# Tuning an antibody against a cupin

The target, a cupin from Alphaproteobacteria: MARVYQREDWARHPTRQSGEWEGGEANVTVILHDSVDAGAGPRLHTHPYPETFIIEAGRAVFTVGDEELEAGPGQILVVPANTPHKFRTLGPMKSIHIHANPKFDTRWLE

The starting antibody Fv: VH: QVQLVQSGAEVKKPGASVKVSCKAFGYTFTDLPIHWVRQAPGQGLEWVGWINPKSGKTNYAQKFQGRVTMTRDTSISTAYMELSRLRSDDTAVYYCARDNLRLAAFDIWGQGTMVTVSS VL: DIQMTQSPSSVSASVGDRVTIACRASESVRKVLNWYQQRPGKAPQLLIYAADNLHSGVPSRFSGSGSGTDFTLTINSLQPEDFATYYCQQAYWDKLTFGGGTKLEIK

The predicted pose of the binder on its target:
Amino acid sequence: MARVYQREDWARHPTRQSGEWEGGEANVTVILHDSVDAGAGPRLHTHPYPETFIIEAGRAVFTVGDEELEAGPGQILVVPANTPHKFRTLGPMKSIHIHANPKFDTRWLE
Amino acid sequence: QVQLVQSGAEVKKPGASVKVSCKAFGYTFTDLPIHWVRQAPGQGLEWVGWINPKSGKTNYAQKFQGRVTMTRDTSISTAYMELSRLRSDDTAVYYCARDNLRLAAFDIWGQGTMVTVSS
Amino acid sequence: DIQMTQSPSSVSASVGDRVTIACRASESVRKVLNWYQQRPGKAPQLLIYAADNLHSGVPSRFSGSGSGTDFTLTINSLQPEDFATYYCQQAYWDKLTFGGGTKLEIK
Repeated sequence: MARVYQREDWARHPTRQSGEWEGGEANVTVILHDSVDAGAGPRLHTHPYPETFIIEAGRAVFTVGDEELEAGPGQILVVPANTPHKFRTLGPMKSIHIHANPKFDTRWLE
Repeated sequence: QVQLVQSGAEVKKPGASVKVSCKAFGYTFTDLPIHWVRQAPGQGLEWVGWINPKSGKTNYAQKFQGRVTMTRDTSISTAYMELSRLRSDDTAVYYCARDNLRLAAFDIWGQGTMVTVSS
Repeated sequence: DIQMTQSPSSVSASVGDRVTIACRASESVRKVLNWYQQRPGKAPQLLIYAADNLHSGVPSRFSGSGSGTDFTLTINSLQPEDFATYYCQQAYWDKLTFGGGTKLEIK
């Protein structure tokens, strides 16, 4: 049977369309990222699964393994499993981050 | 046993600099980041920044960028925080803390170092 | 920077009471939210990491909950040693931030 998840039930930021959904049986976990500041980003980390970044608006610099690259609207960036990564925004950014896992699993490096 | 031991209290005049030390015991110093946190009298905790003892890489809170320098000496398992161009509102207790990356939390704290800035 | 807002800023309670302290983040911090206890004149001590995991040696009357932006610390059956100041902290973003603190006072 299909299941329907309403955005307002899991993406609960009061003024922006951001939130996180651990999909469980769907085998993915989804982040709606909606940030306004430049220079924002998580600490360096890995996941035991790949992470896909879909950039809808704005730009960020990603550190992925030993390389840095800039990504922006219309691009999909895939970080392989067990690859150190982080990003920092260059301004306001909207993106969808997909973890290939039922729930978050993060190993911090910094 | 694991502990962080800090240098003693300092009294400074405005415009001077202060350097606080934090010596690690009971674990491999280069394995985990050292963070610095300050607390003005009667106030809350304020994150200053961190240093990776292995690489020497640092990350500072924006408020302190340009005034703080964090260093370490791996041969004596010691981290340092230097704050320059002191002003009276820098009067605070300065703590070092170990970031246990498995927990993503500060599991060991130094005893604190009082820095007083007064003319 | 990510703002962490604690409420209330202070609370008076009696031994045996149940107390709930709230912490709100301006952006999602997932579950990377920690709670520290600071007794007067002492360094902070870790109570709870990753929103709901008790640190070693912390009594079971303490508990944490929450995810994303809204988090709660609960203390069941307050003891005399629990009168202290409590701080939340996010450690997901690369500029770490603390909440403003909640002072728990004896009534």

The light chain meets the target's H13 and R16, a patch formed by E20, I31 and F104, and the loop from A40 to R43. The heavy chain also reaches R43 and covers the target's tail, W108 to E110.

Numbering is sequential along each chain, and residue names without a chain label belong to the target. All structures and binding outcomes here are computed, not measured.

## Trial 1

Two heavy-chain mutations come first: K to D at position 57 and L to R at position 101. The lysine forms a salt bridge with E110, and the leucine rests against W108, L109 and E110.

Swapping these in is predicted to leave a weaker binder. The aspartate finds no lasting partner, and the arginine engages only L109. Losing contact with W108 and E110 probably hurts.

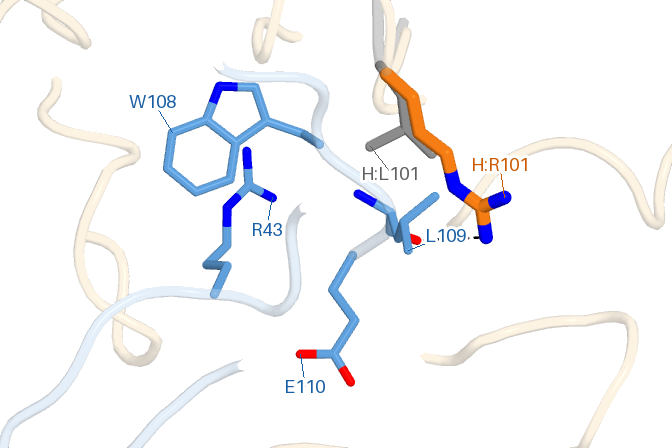
Heavy-chain L to R at position 101 near W108, L109 and E110, with the old side chain gray, the new orange and target residues blue. Throughout, dashed lines are the polar contacts of just the one model drawn; the discussion ignores those that don't recur across predictions.

## Trial 2

The light-chain mutations are W to I at position 93 and D to H at position 94. The tryptophan covers H33, A40, G41 and P42. The aspartate touches R43 and shares a backbone hydrogen bond with G41.

The predicted verdict is impairment. Isoleucine reaches only A40 and G41, while histidine trades the G41 bond for one to E110. A looser hold on the loop may be responsible.

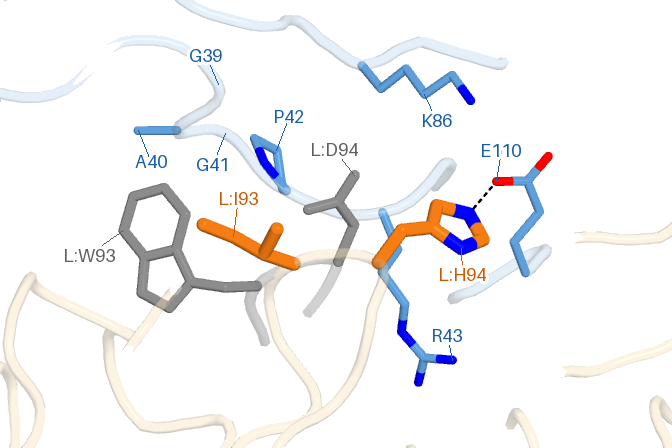
Light-chain W to I at position 93 and D to H at position 94, near G41, R43 and E110.

## Trial 3

Light-chain Y to G at position 92 joins W to R at position 93. Both old rings touch P42, and the tyrosine also meets W108 and pairs backbones with R43.

Modelled binding worsens sharply. No reliable bound arrangement emerges, plausibly because two neighboring aromatic surfaces disappear together.

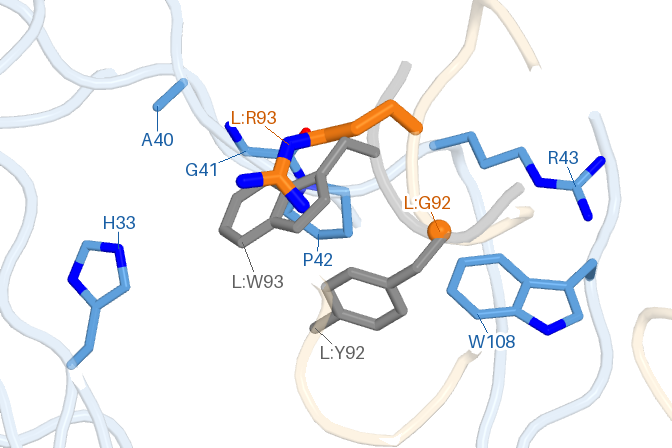
Light-chain Y to G at position 92 and W to R at position 93, near H33, P42 and W108.

## Trial 4

Heavy-chain L to I at position 101 accompanies light-chain R to N at position 30. The leucine lines the tail, while the arginine salt-bridges E20 and lies against I31 and F104.

The complex is expected to form far less readily. Its structure is too uncertain to assign blame to either mutation.

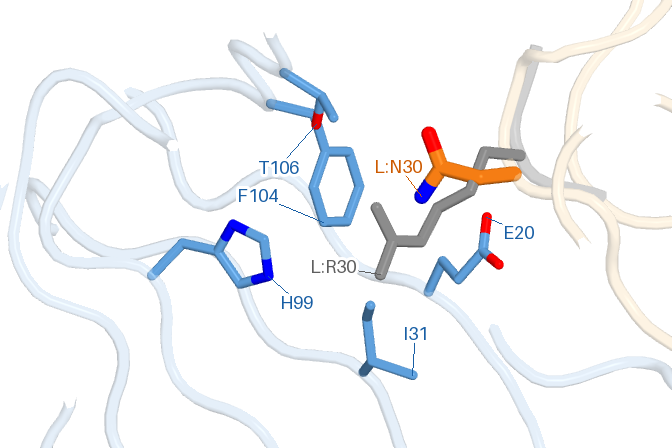
Light-chain R to N at position 30, near E20, I31 and F104.

## Trial 5

Heavy-chain W to G at position 50 replaces a ring that leans on E110.

The computed call is that binding is down. Glycine makes no lasting contact, and heavy-chain K57 loses its salt bridge to E110. The ring likely helps position the tail.

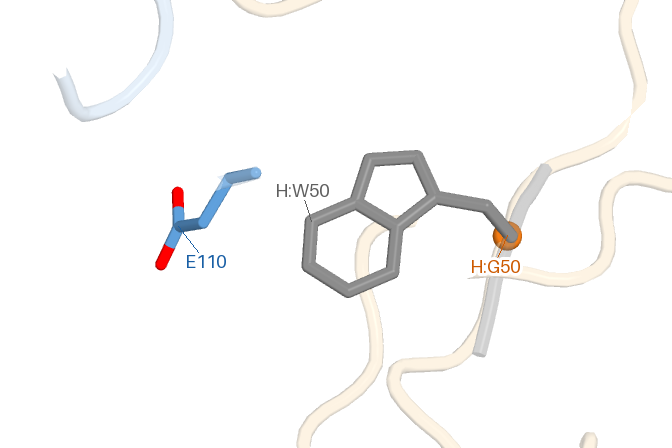
Heavy-chain W to G at position 50, near E110.

## Trial 6

Heavy-chain R to K at position 102 comes with light-chain S to G at position 28. The arginine has no regular target partner, and the serine hydrogen-bonds to E20.

Binding is predicted to go up, so this design replaces the start as the reference. Lysine also stays off the target and glycine merely grazes E20, leaving the gain unexplained.

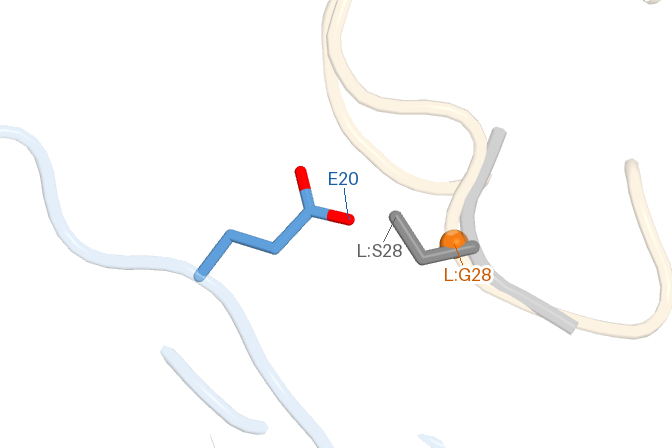
Light-chain S to G at position 28, near E20.

## Trial 7

Light-chain R to I at position 30 replaces the arginine that salt-bridges E20 and touches I31 and F104.

The swap yields a stronger predicted binder, which becomes the reference. Isoleucine gives up the salt bridge but keeps the packing and a backbone hydrogen bond to E20. Nonpolar I31 and F104 may prefer a compact, uncharged neighbor.

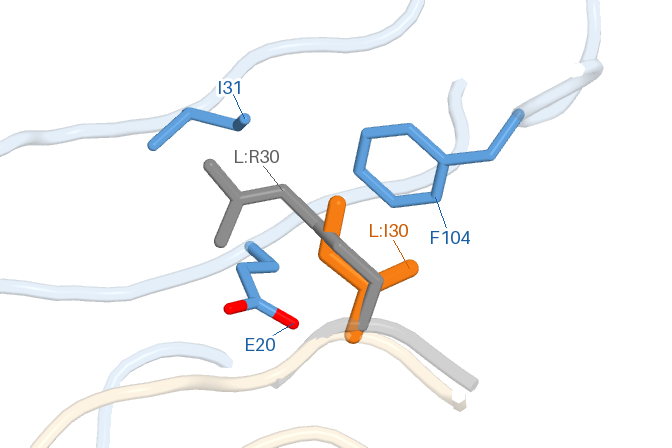
Light-chain R to I at position 30, near E20, I31 and F104.

## Trial 8

Light-chain D to E at position 94 lengthens an acidic residue that now salt-bridges R88 and still pairs backbones with G41.

The computed verdict is essentially no change, and the reference keeps aspartate. Glutamate retains the G41 bond and moves the salt bridge to K86, apparently an even trade.

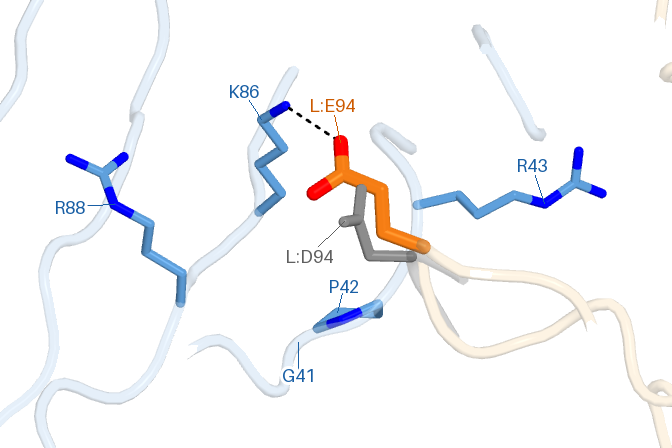
Light-chain D to E at position 94, near G41, K86 and R88.

## Trial 9

Heavy-chain A to S at position 104 joins light-chain A to G at position 91. The first alanine touches W108, and the second's backbone hydrogen-bonds to R43.

Predicted binding worsens greatly. Both contacts survive and serine adds hydrogen bonds to R43 and W108, so the contacts do not explain the drop. Burying a hydroxyl or loosening the backbone could be costly.

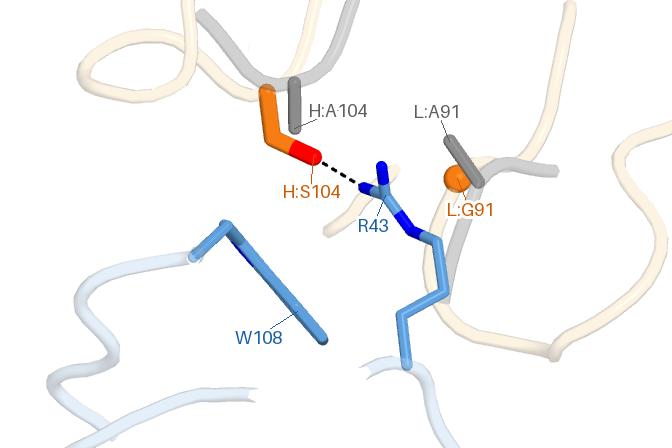
Heavy-chain A to S at position 104 and light-chain A to G at position 91, near R43 and W108.

## Trial 10

Heavy-chain L to M at position 101 accompanies light-chain W to D at position 93. In this reference, the leucine touches L109 and E110, and the tryptophan H33, A40 and G41.

The complex is predicted to form much less readily. Methionine covers the tail, but aspartate only skims the loop, and light-chain D94 loses its G41 bond. The loop is a plausible source of trouble, though neither mutation is isolated.

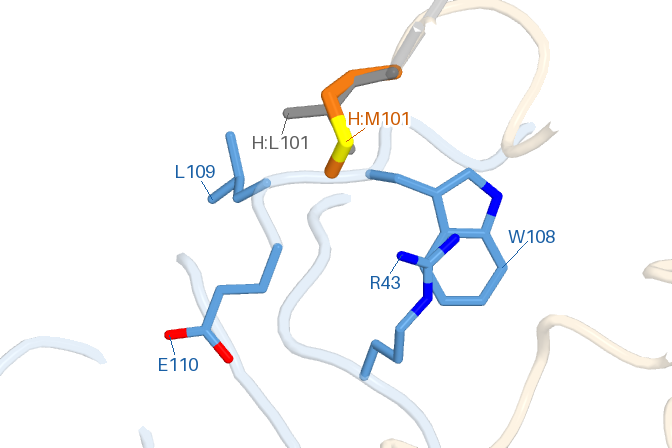
Heavy-chain L to M at position 101, near W108, L109 and E110.

## Trial 11

Light-chain V to Y at position 29 replaces a valine that just brushes E20.

The modelled call is that binding is far down. Tyrosine reaches I31, but light-chain I30 loses its packing against E20 and F104, where light-chain K31 moves in. The bulky ring seems to shift this binder loop.

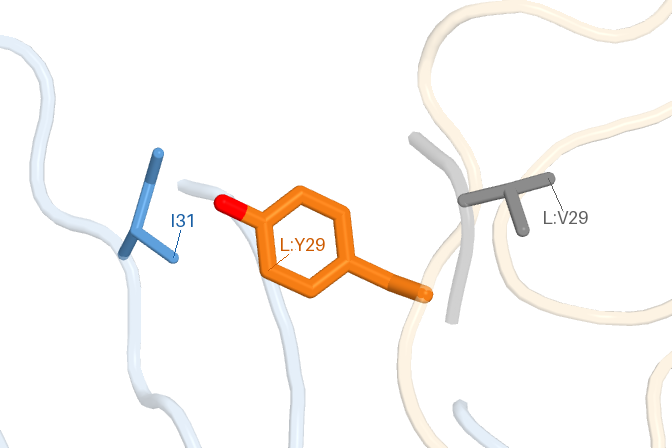
Light-chain V to Y at position 29 near I31, with the old binder overlaid on the new pose.

## Trial 12

Heavy-chain L to N at position 101 changes the leucine lying against L109 and E110.

Binding is expected to go down steeply. Asparagine touches W108 instead, and light-chain D94 ends up near the similarly charged E110. A shorter, polar side chain probably suits L109 poorly.

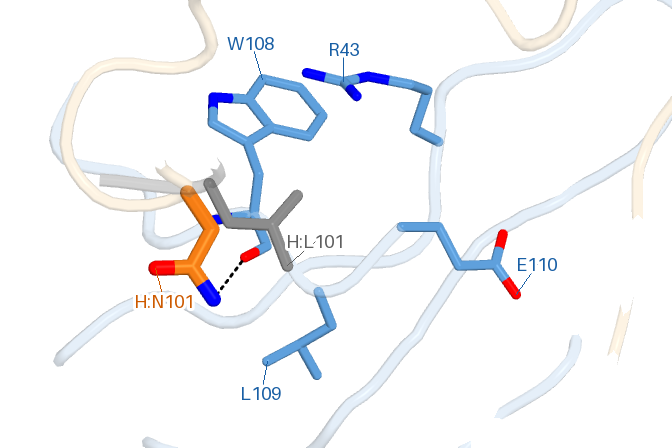
Heavy-chain L to N at position 101, near W108, L109 and E110.

## Trial 13

Light-chain Y to F at position 92 joins W to N at position 93. The tyrosine lies against P42 and W108, the tryptophan against H33, A40 and G41.

These swaps leave a weaker predicted binder. Phenylalanine misses W108, and asparagine offers only a hydrogen bond to G41, while light-chain D94 loses its own. Reduced aromatic packing is a likely cause.

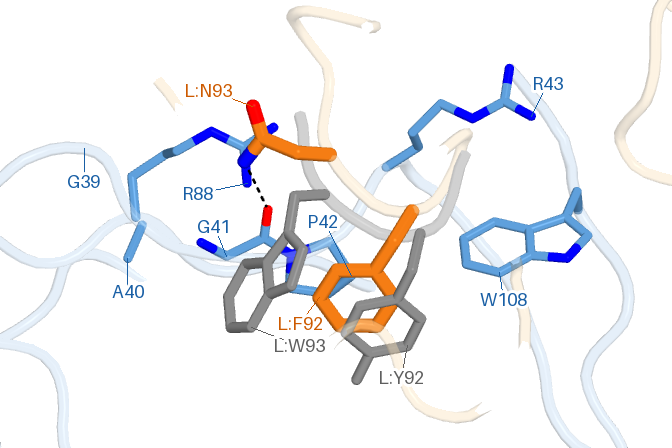
Light-chain Y to F at position 92 and W to N at position 93, near G41, P42 and W108.

## Trial 14

Light-chain I to F at position 30 comes with Y to F at position 92. The isoleucine touches E20, I31 and F104, the tyrosine P42 and W108.

The predicted verdict is impairment. Both new rings keep those partners, the first adding E22 and T29 and the second F104, while light-chain W93 slips off A40. Crowding is possible, but the contacts offer no clear explanation.

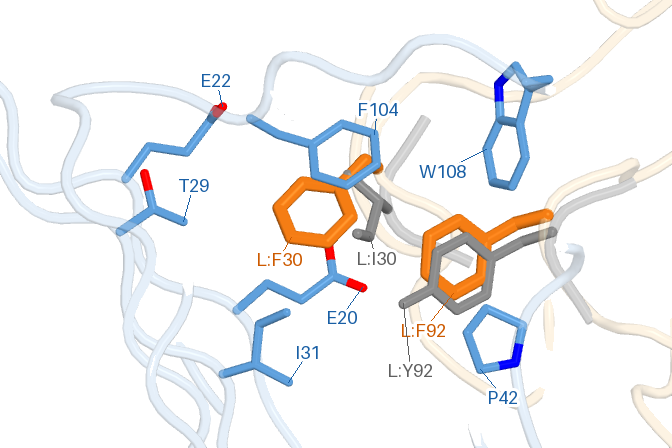
Light-chain I to F at position 30 and Y to F at position 92, near E20, F104 and W108.

## Trial 15

Heavy-chain A to P at position 104 accompanies light-chain D to E at position 94. The alanine touches W108, and the aspartate engages G41 and R88.

Computed binding improves, making this the reference. Proline stays against W108, glutamate salt-bridges K86, and heavy-chain P33 and N52 now reach E110. Since glutamate alone is neutral in trial 8, proline probably contributes, alone or with it, perhaps by stiffening its loop.

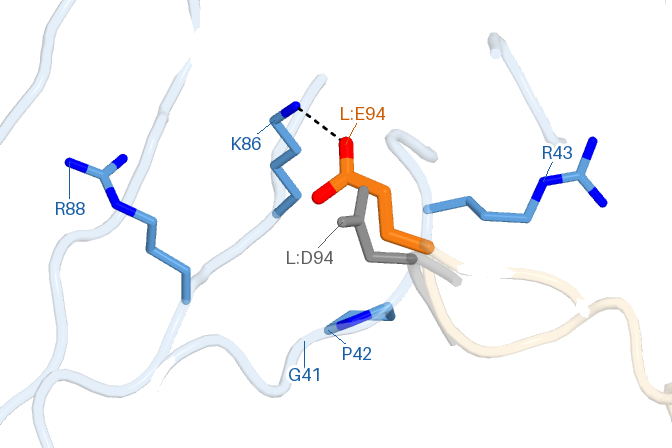
Light-chain D to E at position 94, near G41, K86 and R88.

## Trial 16

Light-chain I to R at position 30 replaces the isoleucine now touching E20 and F104.

The complex is expected to form far less readily. The E20 salt bridge returns, but the backbone bond to E20 disappears, and heavy-chain P33 and N52 release E110. As in trial 7, charge pairing seems to matter less than fit.

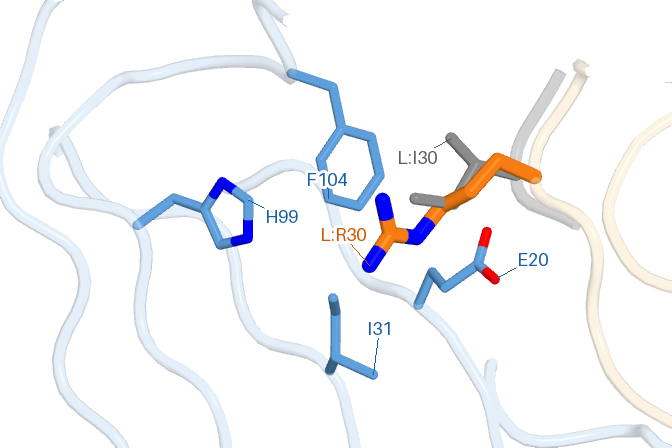
Light-chain I to R at position 30, near E20, I31 and F104.

## What this target wants

The best design comes from trial 15 and is predicted to bind far better than the start, with a confidently modelled interface. It carries heavy-chain K102 and P104 and light-chain G28, I30 and E94.

Its sequence: VH: QVQLVQSGAEVKKPGASVKVSCKAFGYTFTDLPIHWVRQAPGQGLEWVGWINPKSGKTNYAQKFQGRVTMTRDTSISTAYMELSRLRSDDTAVYYCARDNLKLPAFDIWGQGTMVTVSS VL: DIQMTQSPSSVSASVGDRVTIACRASEGVIKVLNWYQQRPGKAPQLLIYAADNLHSGVPSRFSGSGSGTDFTLTINSLQPEDFATYYCQQAYWEKLTFGGGTKLEIK

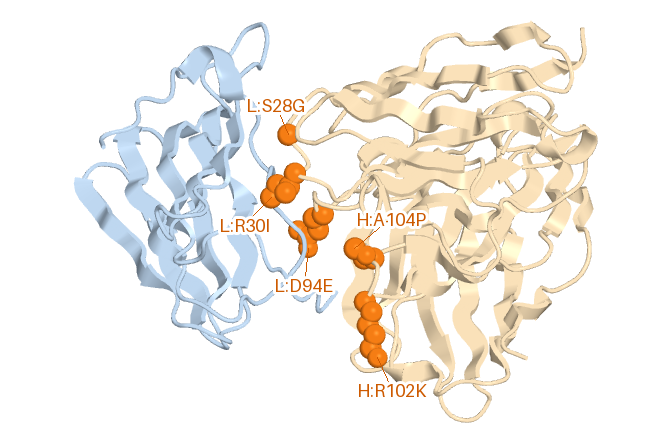
The final complex, with the target pale blue, the binder pale orange and mutated side chains as orange spheres.

The predictions favor a compact hydrophobic residue at light-chain position 30, beside E20 and F104. Along the A40 to R43 loop, they favor keeping aromatic light-chain Y92 and W93, followed by an acidic residue whose backbone bonds to G41. Heavy-chain D99 supplies a salt bridge to R43, though no trial tests it. At the tail, they favor nonpolar packing from heavy-chain W50, L101 and P104.

They argue against arginine at light-chain position 30, tyrosine at light-chain position 29, polar residues at heavy-chain position 101, and removing either tryptophan. An extra salt bridge or hydrogen bond is no guarantee of better predicted binding here.